Researcher: The surface the binder covers on the target, peptidyl-prolyl cis-trans isomerase, is a greasy hollow with polar loops around its rim. The target is an enzyme that speeds the cis-trans flip of peptide bonds before proline. These are the two starting chains.
Target: MFKFLRYFIQTCLFFIFTNTMATESPVLHMVLEKGIVKIKTFSEKAPNTVKRIIELSESGFYDGLTFHRVISGFMAQGGDPNGDGTGGSGKNIKAEFNDIKHERGIVSMARANDPDSADSQFFICYDSHPFLDGKYTVWGKVIEGMNLIDRIPEGKGQNGQVLRNPTKIITIRLK
Starting binder: MKKALSPREILKKNIKMYLDSESDEELSEEELDRKADKIIEEMKSKDNKERAELIDSMFPDDFGEMIKLAVEALDKEEQ

The two are predicted to dock like this:
Amino acid sequence: MFKFLRYFIQTCLFFIFTNTMATESPVLHMVLEKGIVKIKTFSEKAPNTVKRIIELSESGFYDGLTFHRVISGFMAQGGDPNGDGTGGSGKNIKAEFNDIKHERGIVSMARANDPDSADSQFFICYDSHPFLDGKYTVWGKVIEGMNLIDRIPEGKGQNGQVLRNPTKIITIRLK
Amino acid sequence: MKKALSPREILKKNIKMYLDSESDEELSEEELDRKADKIIEEMKSKDNKERAELIDSMFPDDFGEMIKLAVEALDKEEQ
């Protein structure tokens, strides 16, 4: 009796969990030293990008990575295991350009010249930058903790590179 | 709260960061401003291929496309 009920409950919980993941916009919690930044994802606008970001986050790929480029009034960029803009996870994601505008708190994928070159690096907009619209895969928006992003120290190096004590991502987890 | 930067202000800020990093000499803010403005005018005067080559010589791969788009936006604003 109890074994059958346990299997039934476990099966129902698994089905509910997987169905919820398929139909909702998951919220990621990015833990910084000074607090938690909450990022609403846009699964319907950038499904493959959101799936990959969640995979990388849940595997611990972003743990201990940094915001390596920070330019006041423009954006904060991170998610590079090399910490200098050259790195990634080794798997490119095809562009999922969409109609979401690059406004304050928008999270979008960094890339090289090839539109399909995004990998693990992302940037968070400090303000509206319409010249990026339709040219980068927007996949999320900061819905809580944007003040923590505002406090990330600006890079003093070439191209906004953070030379000392770059702000660290402790972890990113699905909530 | 941070002020939104225009495409020209983004370009100028980033070019000044490049110039400051590349120079063995400490450049004054006035010298950085003048040199950055000159480079912006040079970028605007080039065709797309030459412009891309100049930008690629100054900015890393993970960032250079944003600079190219900022120059394109500046061109549209000033037409």
């Amino acid at each position: 009796m109890f074994k059958f009920l346990r299997y039934f409950i476990q099966t129902c919980l698994f089905f509910i969990f997987t169905n919820t993941m398929a139909t909702e916009s998951p919220v990621l919690h990015m833990v910084l030293e000074k607090g938690i930044v909450k990022i609403k994802t846009f699964s319907e606008k950038a499904p493959n990008t959101v799936k990959r970001i969640i995979e990388l986050s849940e595997s611990g790929f972003y743990d201990g990575l940094t915001f390596h480029r920070v330019i006041s009034g423009f954006m904060a960029q991170g998610g590079d295991p090399n910490g200098d803009g050259t790195g990634g996870s080794g798997k490119n994601i095809k562009a999922e350009f969409n109609d979401i505008k690059h406004e304050r708190g928008i999270v979008s994928m960094a890339r090289a010249n090839d539109p399909d070159s995004a990998d693990s690096q992302f940037f968070i907009c400090y303000d509206s930058h319409p010249f990026l619209d339709g040219k980068y895969t927007v996949w999320g928006k900061v819905i809580e903790g944007m003040n923590l992003i505002d406090r990330i120290p600006e890079g003093k190096g070439q191209n906004g590179q953070v030379l000392r004590n770059p702000t660290k991502i402790i972890t990113i987890r699905l909530k | 709260m941070k002020k939104a930067l225009s495409p020209r202000e983004i370009l100028k800020k980033n070019i000044k960061m490049y110039l400051d990093s590349e120079s063995d000499e400490e450049l004054s803010e006035e010298e950085l401003d003048r040199k950055a403005d000159k480079i912006i005018e040079e970028m605007k005067s080039k065709d797309n291929k030459e412009r891309a080559e100049l930008i690629d010589s100054m900015f890393p791969d993970d960032f250079g496309e944003m600079i190219k788009l900022a120059v394109e936006a500046l061109d549209k604003e000033e037409q």

Modeller: The target's F74, F123, F131 and L132 supply much of the grease, with I71 and Y136 nearby. Around them lie charged R69, E154 and K135, and a polar loop that includes Q158 and N159. The binder reaches this surface mainly with helix 1, helix 4 and the loop before helix 4. Everything we discuss is computational: both the structures and the verdicts come from a prediction model, and no laboratory assay stands behind them.

Researcher: The starting design is the baseline, then. The first mutant combines N14K, D61L, F63I and A70N. In the binder, N14 on helix 1 only grazes the target's I71 and N159. On helix 4, D61 brushes R111 and A112, F63 lies against R69, I71, F74, M75 and N159, and A70 meets F131. What happens?

Modeller: The mutant is predicted to weaken binding by a large margin, so the baseline stays. The model can't place this binder with confidence, which leaves no new contacts to read. One likely cost is F63I, since isoleucine is smaller than phenylalanine and has no aromatic ring to cover that broad patch.

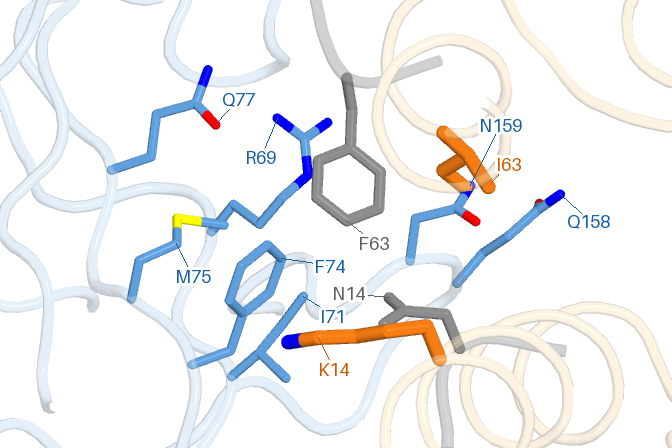
F63I and N14K, with the old side chains in gray, the new ones in orange and target residues including R69, I71, F74 and N159 in blue; the mutant is laid onto the earlier design's pose. These views use one predicted model apiece and draw its polar contacts as dashes; the text counts only contacts that most of the models share.

Researcher: Next come L5H, K13R, P60W and M66N. Binder L5 touches the target's G73, K13 sits on I71 and forms a salt bridge with E154, and P60 rests on N159. M66 reaches F74, F123, L132 and Y136, and its backbone H-bonds to Y136.

Modeller: Computed binding goes down sharply, and the baseline is unchanged. Again the pose is too uncertain to show what the new residues touch. M66N probably hurts, because it puts a polar amide where a greasy side chain filled a greasy hollow. The other three mutations can't be judged separately.

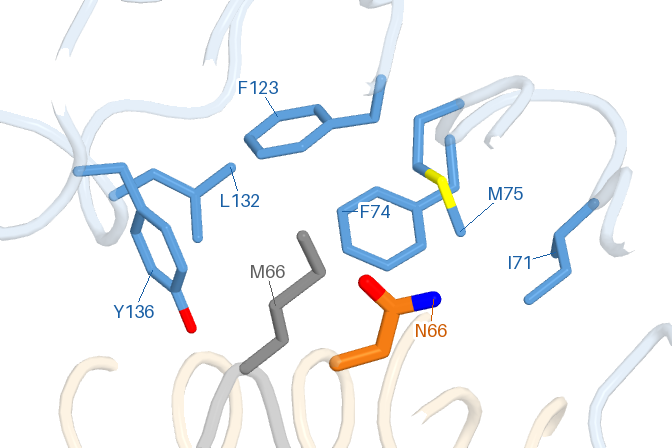
M66N, laid onto the earlier design's pose, near the target's F74, F123, L132 and Y136.

Researcher: Now a pair, K2R and L69A. Binder K2 contacts the target's S72 and Y126, and its side chain H-bonds to the backbone of D150. L69 on helix 4 packs against F131, K135 and Y136.

Modeller: The pair is computed to be strongly unfavorable, so neither mutation is kept. No trustworthy arrangement emerges. K2R preserves the positive charge, so charge loss can't be the cause. L69A removes most of a greasy side chain and may matter more, but the pair doesn't separate the two.

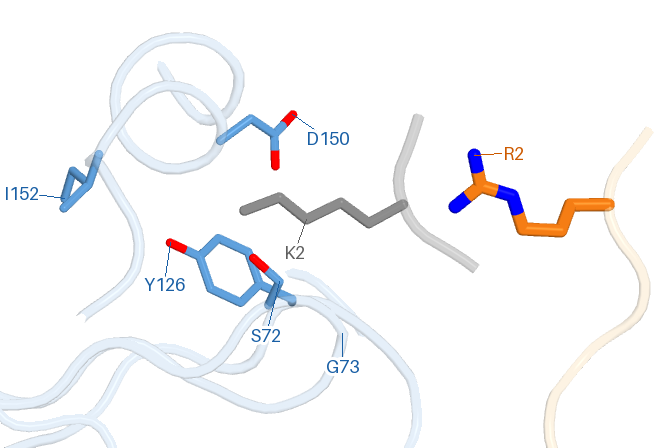
K2R, laid onto the earlier design's pose, with the target's S72, Y126 and D150 among the residues drawn.

Researcher: Consider I10L, D62W, L69M and A70D together. Binder I10 on helix 1 touches the target's F74 and F131. D62 on helix 4 H-bonds to H68 and Q77, pairs with R69 through a salt bridge and contacts G85. L69 and A70 both sit by F131, with L69 also on K135 and Y136.

Modeller: Predicted affinity decreases, and the drop is large. The baseline stands. The new contacts can't be read here either. D62W takes away the negative charge facing R69, which is a plausible loss, while I10L and L69M are much milder changes.

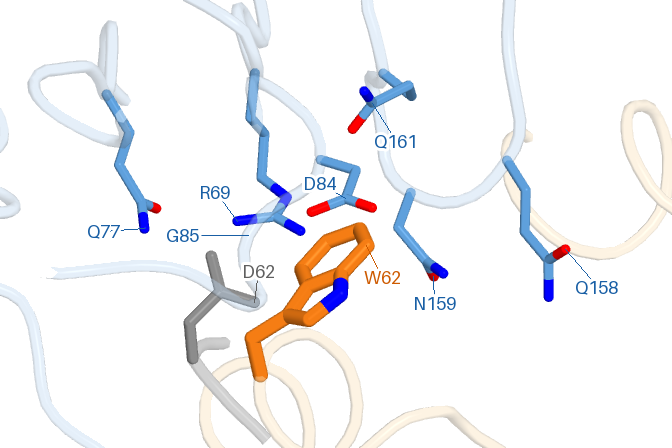
D62W, laid onto the earlier design's pose, beside target residues including R69, Q77 and G85.

Researcher: The next mutant carries L5S, S21K, D62K and E65M. L5 and D62 have the contacts we've covered. Binder S21 on helix 1 touches the target's Q158 and H-bonds to its backbone, and E65 on helix 4 just grazes R111, A112, N113 and Y136.

Modeller: This one is predicted to be very harmful, and it is dropped. The model finds no arrangement it trusts. With D62K, a positive side chain faces the target's positive R69, so repulsion probably replaces attraction. How much the other mutations contribute stays open.

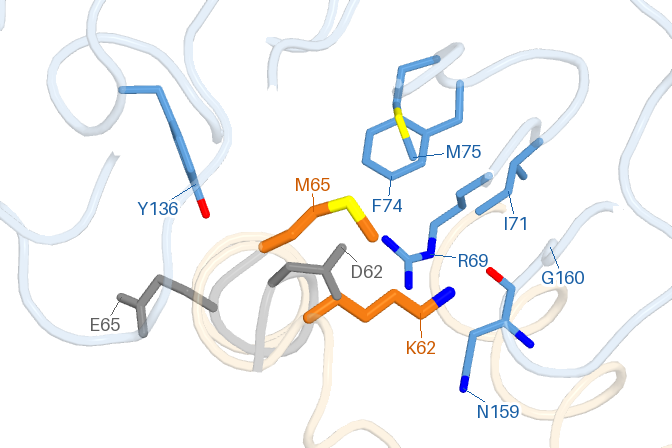
D62K and E65M, laid onto the earlier design's pose, with the target's R69, M75 and Y136 among the residues drawn.

Researcher: What about just D62L with A70D? That changes the same acid facing the target's R69, and the small alanine beside F131.

Modeller: Binding is again predicted to weaken greatly, and the baseline holds. The binder's placement is unreliable. Both mutations look mismatched: leucine can't form a salt bridge with R69, and aspartate brings a charge next to a phenylalanine. Their shares can't be split.

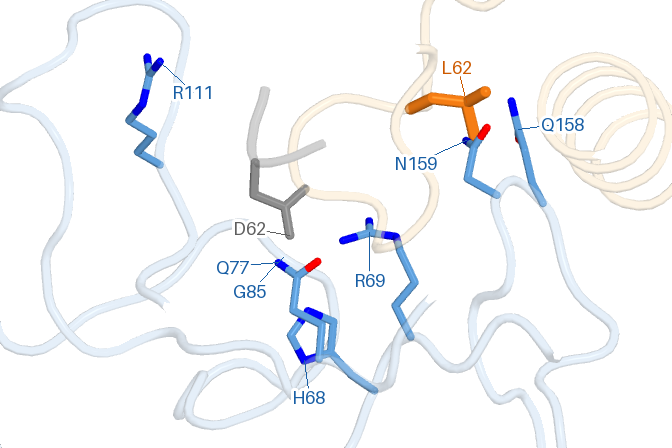
D62L, laid onto the earlier design's pose, near target residues including H68, R69, Q77 and G85.

Researcher: Take M1I and D56A. Neither binder residue, M1 in the opening loop or D56 in helix 3, has a steady contact with the target.

Modeller: The mutant is predicted to be harmless, with affinity about level, so the baseline isn't replaced. Both new residues also stay clear of the target. Elsewhere, the binder's M58 gains a backbone H-bond to Q158 and E65 a salt bridge with R111, while M17 loses G160. Mutations away from the interface probably have little to disturb.

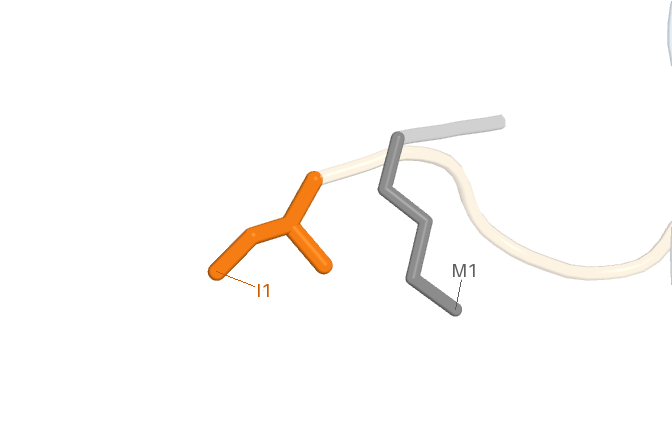
M1I, with the old binder laid onto the new pose; no target residue is close enough to be drawn.

Researcher: Now K13E, E22D, F59W and D62L. K13 holds the salt bridge with the target's E154, E22 barely meets Q158, F59 rests on N159, and D62 faces R69.

Modeller: Computed binding falls a long way, and none of the four is carried forward. There is no dependable pose to compare. Charge is the likely trouble: K13E sets acid against acid at E154, and D62L gives up the partner for R69.

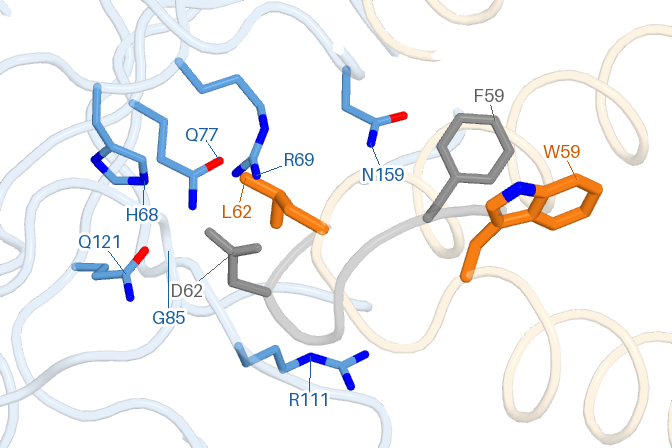
D62L and F59W, laid onto the earlier design's pose, with the target's R69, Q77, G85 and N159 among the residues drawn.

Researcher: The next set is L5V, F59L, P60L and E65L. L5 touches the target's G73, F59 and P60 both lean on N159, and E65 only skims its neighbors.

Modeller: It is computed to be highly unfavorable, though this time the contacts are visible. V5 keeps G73 and adds a backbone H-bond to D127, and L65 packs on R111 and Y136. But L59 and L60 hardly reach N159, and D62 loses its H-bond to Q77 and its contact with G85. Those losses may outweigh the gains. The baseline stays.

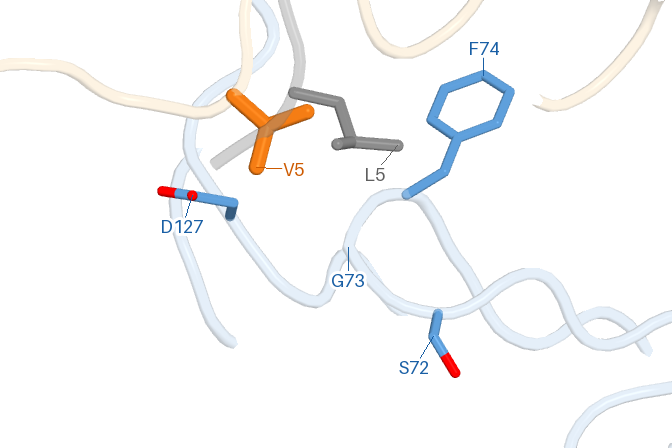
L5V, with the target's S72, G73, F74 and D127.

Researcher: Then F63Q and K68H. F63 covers the target's R69, I71, F74, M75 and N159, while K68, also on helix 4, scarcely touches N113.

Modeller: Predicted affinity decreases heavily, and the baseline remains. Q63 gains an H-bond to N159 but keeps only R69 and N159 as packing partners. H68 has no steady contact, and P60 comes away from N159. Since K68 contributed little, the lost greasy contact at 63 is the likelier cause.

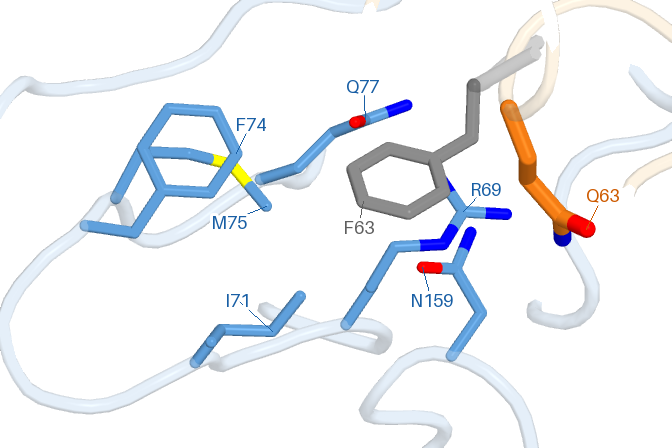
F63Q, beside target residues including R69, I71, F74, M75 and N159.

Researcher: Now P60T and A70V. P60 rests on the target's N159, and A70 sits against F131.

Modeller: This mutant is predicted to strengthen binding, and both mutations enter the baseline. T60 still packs on N159 and now H-bonds to it through side chain and backbone alike. V70 keeps F131. M17 also gains K156, M58 a backbone H-bond to Q158 and E65 an H-bond to N113, while M66 loses its backbone H-bond to Y136, L69 loses F131 and D62 loses G85. A small polar residue beside N159 probably helps, but the pair doesn't isolate it.

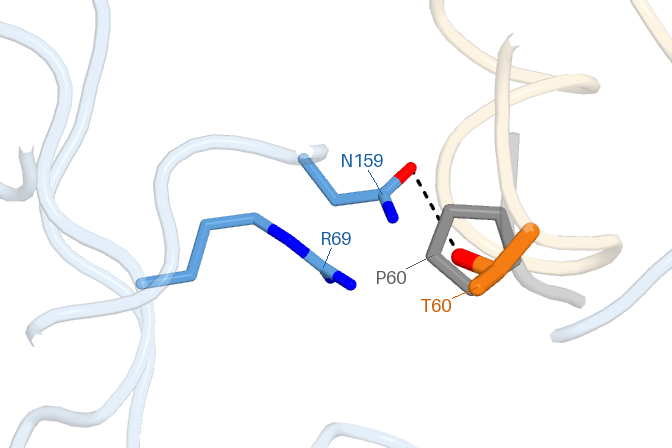
P60T, with the target's R69 and N159.

Researcher: On the new baseline, try I10V, Y18H, M66L and A73S. I10 touches the target's F74 and F131, Y18 lies on Q158, M66 fills the space by F74, F123, L132 and Y136, and A73 meets F131.

Modeller: Binding is predicted to weaken markedly, so the baseline keeps its residues. V10 loses F131, L66 loses F123, and S73 only skims F131. H18 does H-bond to Q158, and E72 gains a salt bridge with K135, but M17 lets go of K156 and G160, and T60 loses its backbone H-bond. Thinner greasy contact is the probable reason.

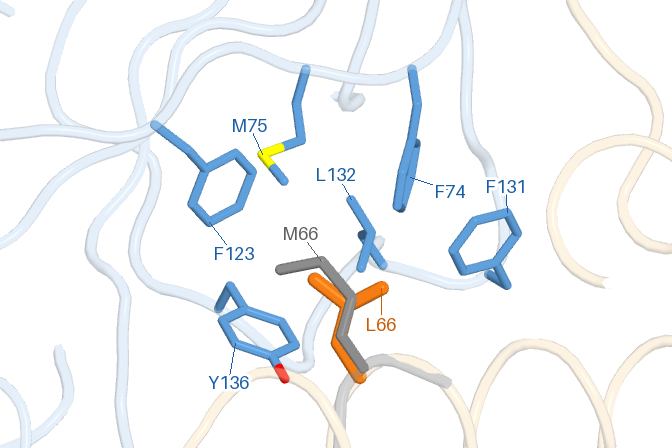
M66L, with target residues including F74, F123, L132 and Y136.

Researcher: What do A4L and M66V do? A4, in the opening loop, contacts the target's D127 and H-bonds to it through its backbone. M66 is the methionine in the hollow.

Modeller: The result is predicted to be seriously harmful, and the baseline survives. L4 touches D127 and S128 but loses the H-bond. V66 keeps only F74 of its four partners, probably because valine is too short. T60 also loses N159, and K2 comes near R104, which has the same charge. M17 trades K156 for E154, and K13 adds S72.

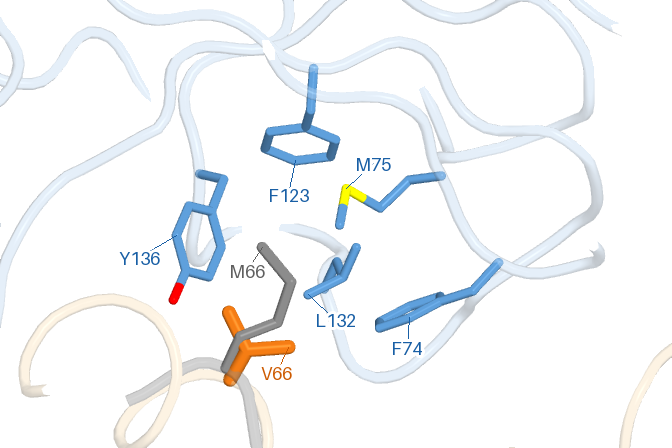
M66V, near the target's F74, F123, L132 and Y136.

Researcher: Next, E65F with A73G. E65 now H-bonds to the target's N113 and packs on it, and A73 touches F131.

Modeller: Computed binding hardly moves, so the baseline stays as it is. F65 spreads over R111, N113 and Y136, while G73 barely meets F131. P7 picks up F131 and M17 picks up E154, but M17 loses K156 and G160, and F63 loses M75. Gains and losses may simply cancel.

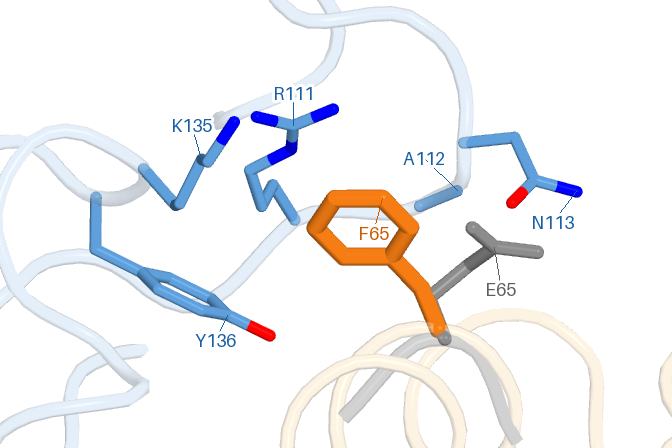
E65F, with target residues including R111, N113 and Y136.

Researcher: The following mutant has T60N, E65S, L69A and A73I. T60 makes its H-bonds to the target's N159, E65 bonds to N113, L69 sits on K135 and Y136, and A73 touches F131.

Modeller: It is predicted to be very harmful, and all four mutations are discarded. The model gives no reliable placement. L69A again shrinks a greasy contact, which may be part of the cost. Asparagine can also form H-bonds, so polarity alone doesn't explain a problem at 60.

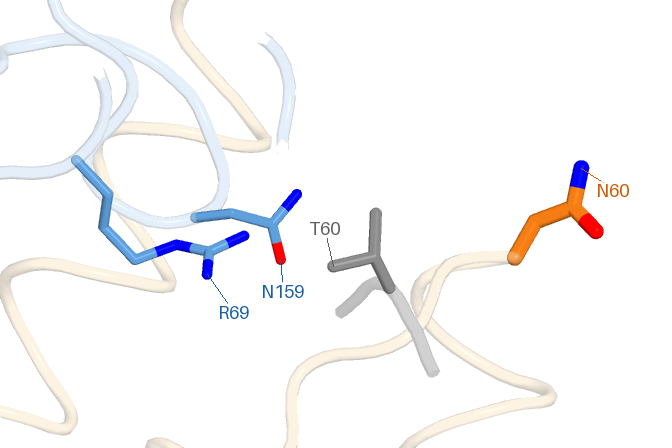
T60N, laid onto the earlier design's pose, with the target's R69 and N159.

Researcher: Now K13M, M17K, E22T and E65F. K13 packs on the target's I71 and pairs with E154. M17 on helix 1 touches I71, K156 and G160, E22 has no steady contact, and E65 is at N113.

Modeller: Predicted affinity increases, and all four mutations join the baseline. M13 keeps I71 without the salt bridge. K17 stays on I71, and its side chain H-bonds to the backbone of G155. T22 just reaches Q158, F65 covers R111, A112, N113 and Y136, N14 packs on I71, and S21 H-bonds to the backbone of Q158. The broader contact from F65 plausibly helps, but the gain belongs to the group.

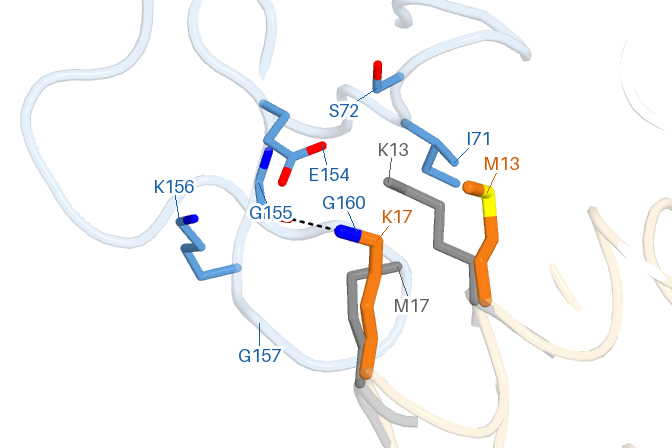
M17K and K13M, with the target's I71, E154, G155 and K156 among the residues drawn.

Researcher: From there, S21E and F65P. S21 packs on the target's Q158 and H-bonds to its backbone, and F65 is the new ring over R111, A112, N113 and Y136.

Modeller: Computed binding goes down steeply, and the baseline is kept. The new contacts can't be determined. F65P probably costs a lot, since proline removes the ring and fits poorly within a helix. S21E may add to the damage.

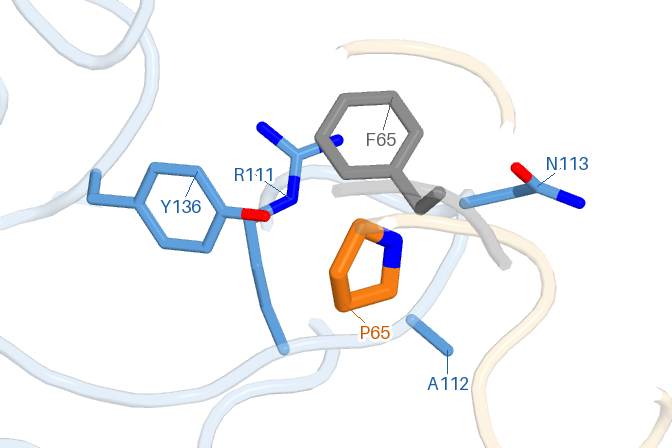
F65P, laid onto the earlier design's pose, with the target's R111, A112, N113 and Y136.

Researcher: And D61L with F65Y? D61 barely touches the target's A112, and F65 has the same four partners.

Modeller: The mutant is computed to be strongly unfavorable, so the baseline stands. With no confident placement, the contacts don't explain why. Tyrosine keeps the ring and adds only a hydroxyl, so the size of the drop is surprising, and D61L may be responsible for some or all of it.

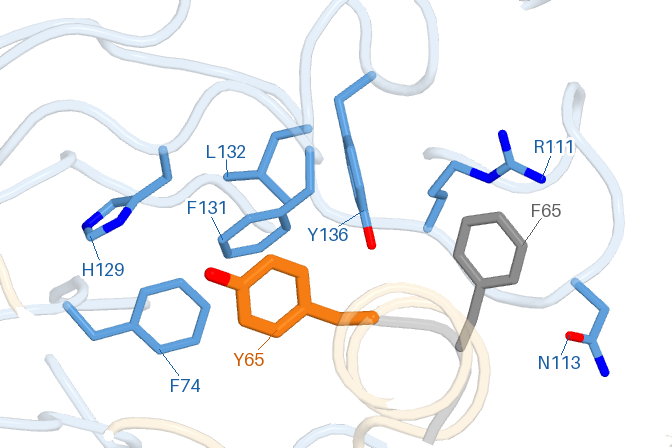
F65Y, laid onto the earlier design's pose, near target residues including R111, N113, H129 and Y136.

Researcher: Which design is best overall?

Modeller: It is the current baseline, the start plus K13M, M17K, E22T, P60T, E65F and A70V. It is predicted to bind far better than the start, and its modelled interface is confident.
Best design: MKKALSPREILKMNIKKYLDSTSDEELSEEELDRKADKIIEEMKSKDNKERAELIDSMFTDDFGFMIKLVVEALDKEEQ

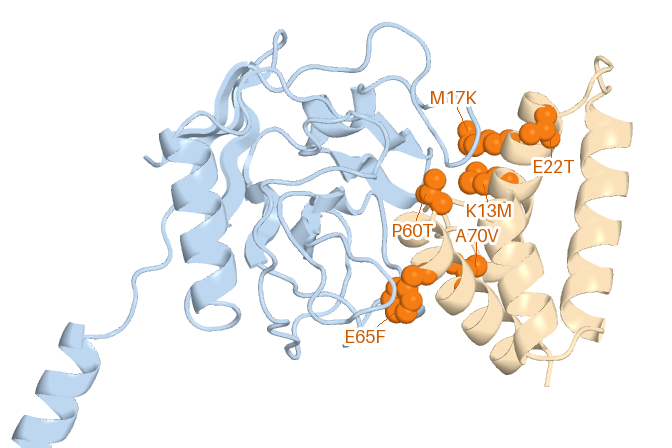
The whole final complex, with the target in pale blue, the binder in pale orange and the side chains that differ from the start as orange spheres.

Researcher: So what does this target want from a binder?

Modeller: The predictions favor a greasy core. At 63, a phenylalanine suits the target's R69, I71 and M75; isoleucine and glutamine both appear in much weaker mutants. At 66, a long, flexible methionine suits F74, F123, L132 and Y136, and asparagine, leucine and valine all come with large losses. Leucine at 69 and isoleucine at 10 are also best left alone, though their replacements were never tested singly.

Near F131, position 70 favors a small greasy residue: valine is in a stronger mutant, while asparagine and aspartate are only in weaker ones. At 62, keep the acid that pairs with R69, because tryptophan, lysine and leucine all accompany steep drops.

On the polar rim, threonine at 60 suits N159, and serine at 21 suits the backbone of Q158. At 65, phenylalanine covers R111, A112, N113 and Y136, but it only breaks even alongside A73G, so its benefit depends on context or on its companions. Methionine at 13 and lysine at 17 are supported only as part of that same group.

Avoid polar or shortened side chains in the hollow, a positive charge facing R69, an acid facing E154, and proline within helix 4. Most mutations came in combinations, so these are leanings from predictions, and whether any of these designs really binds is unknown.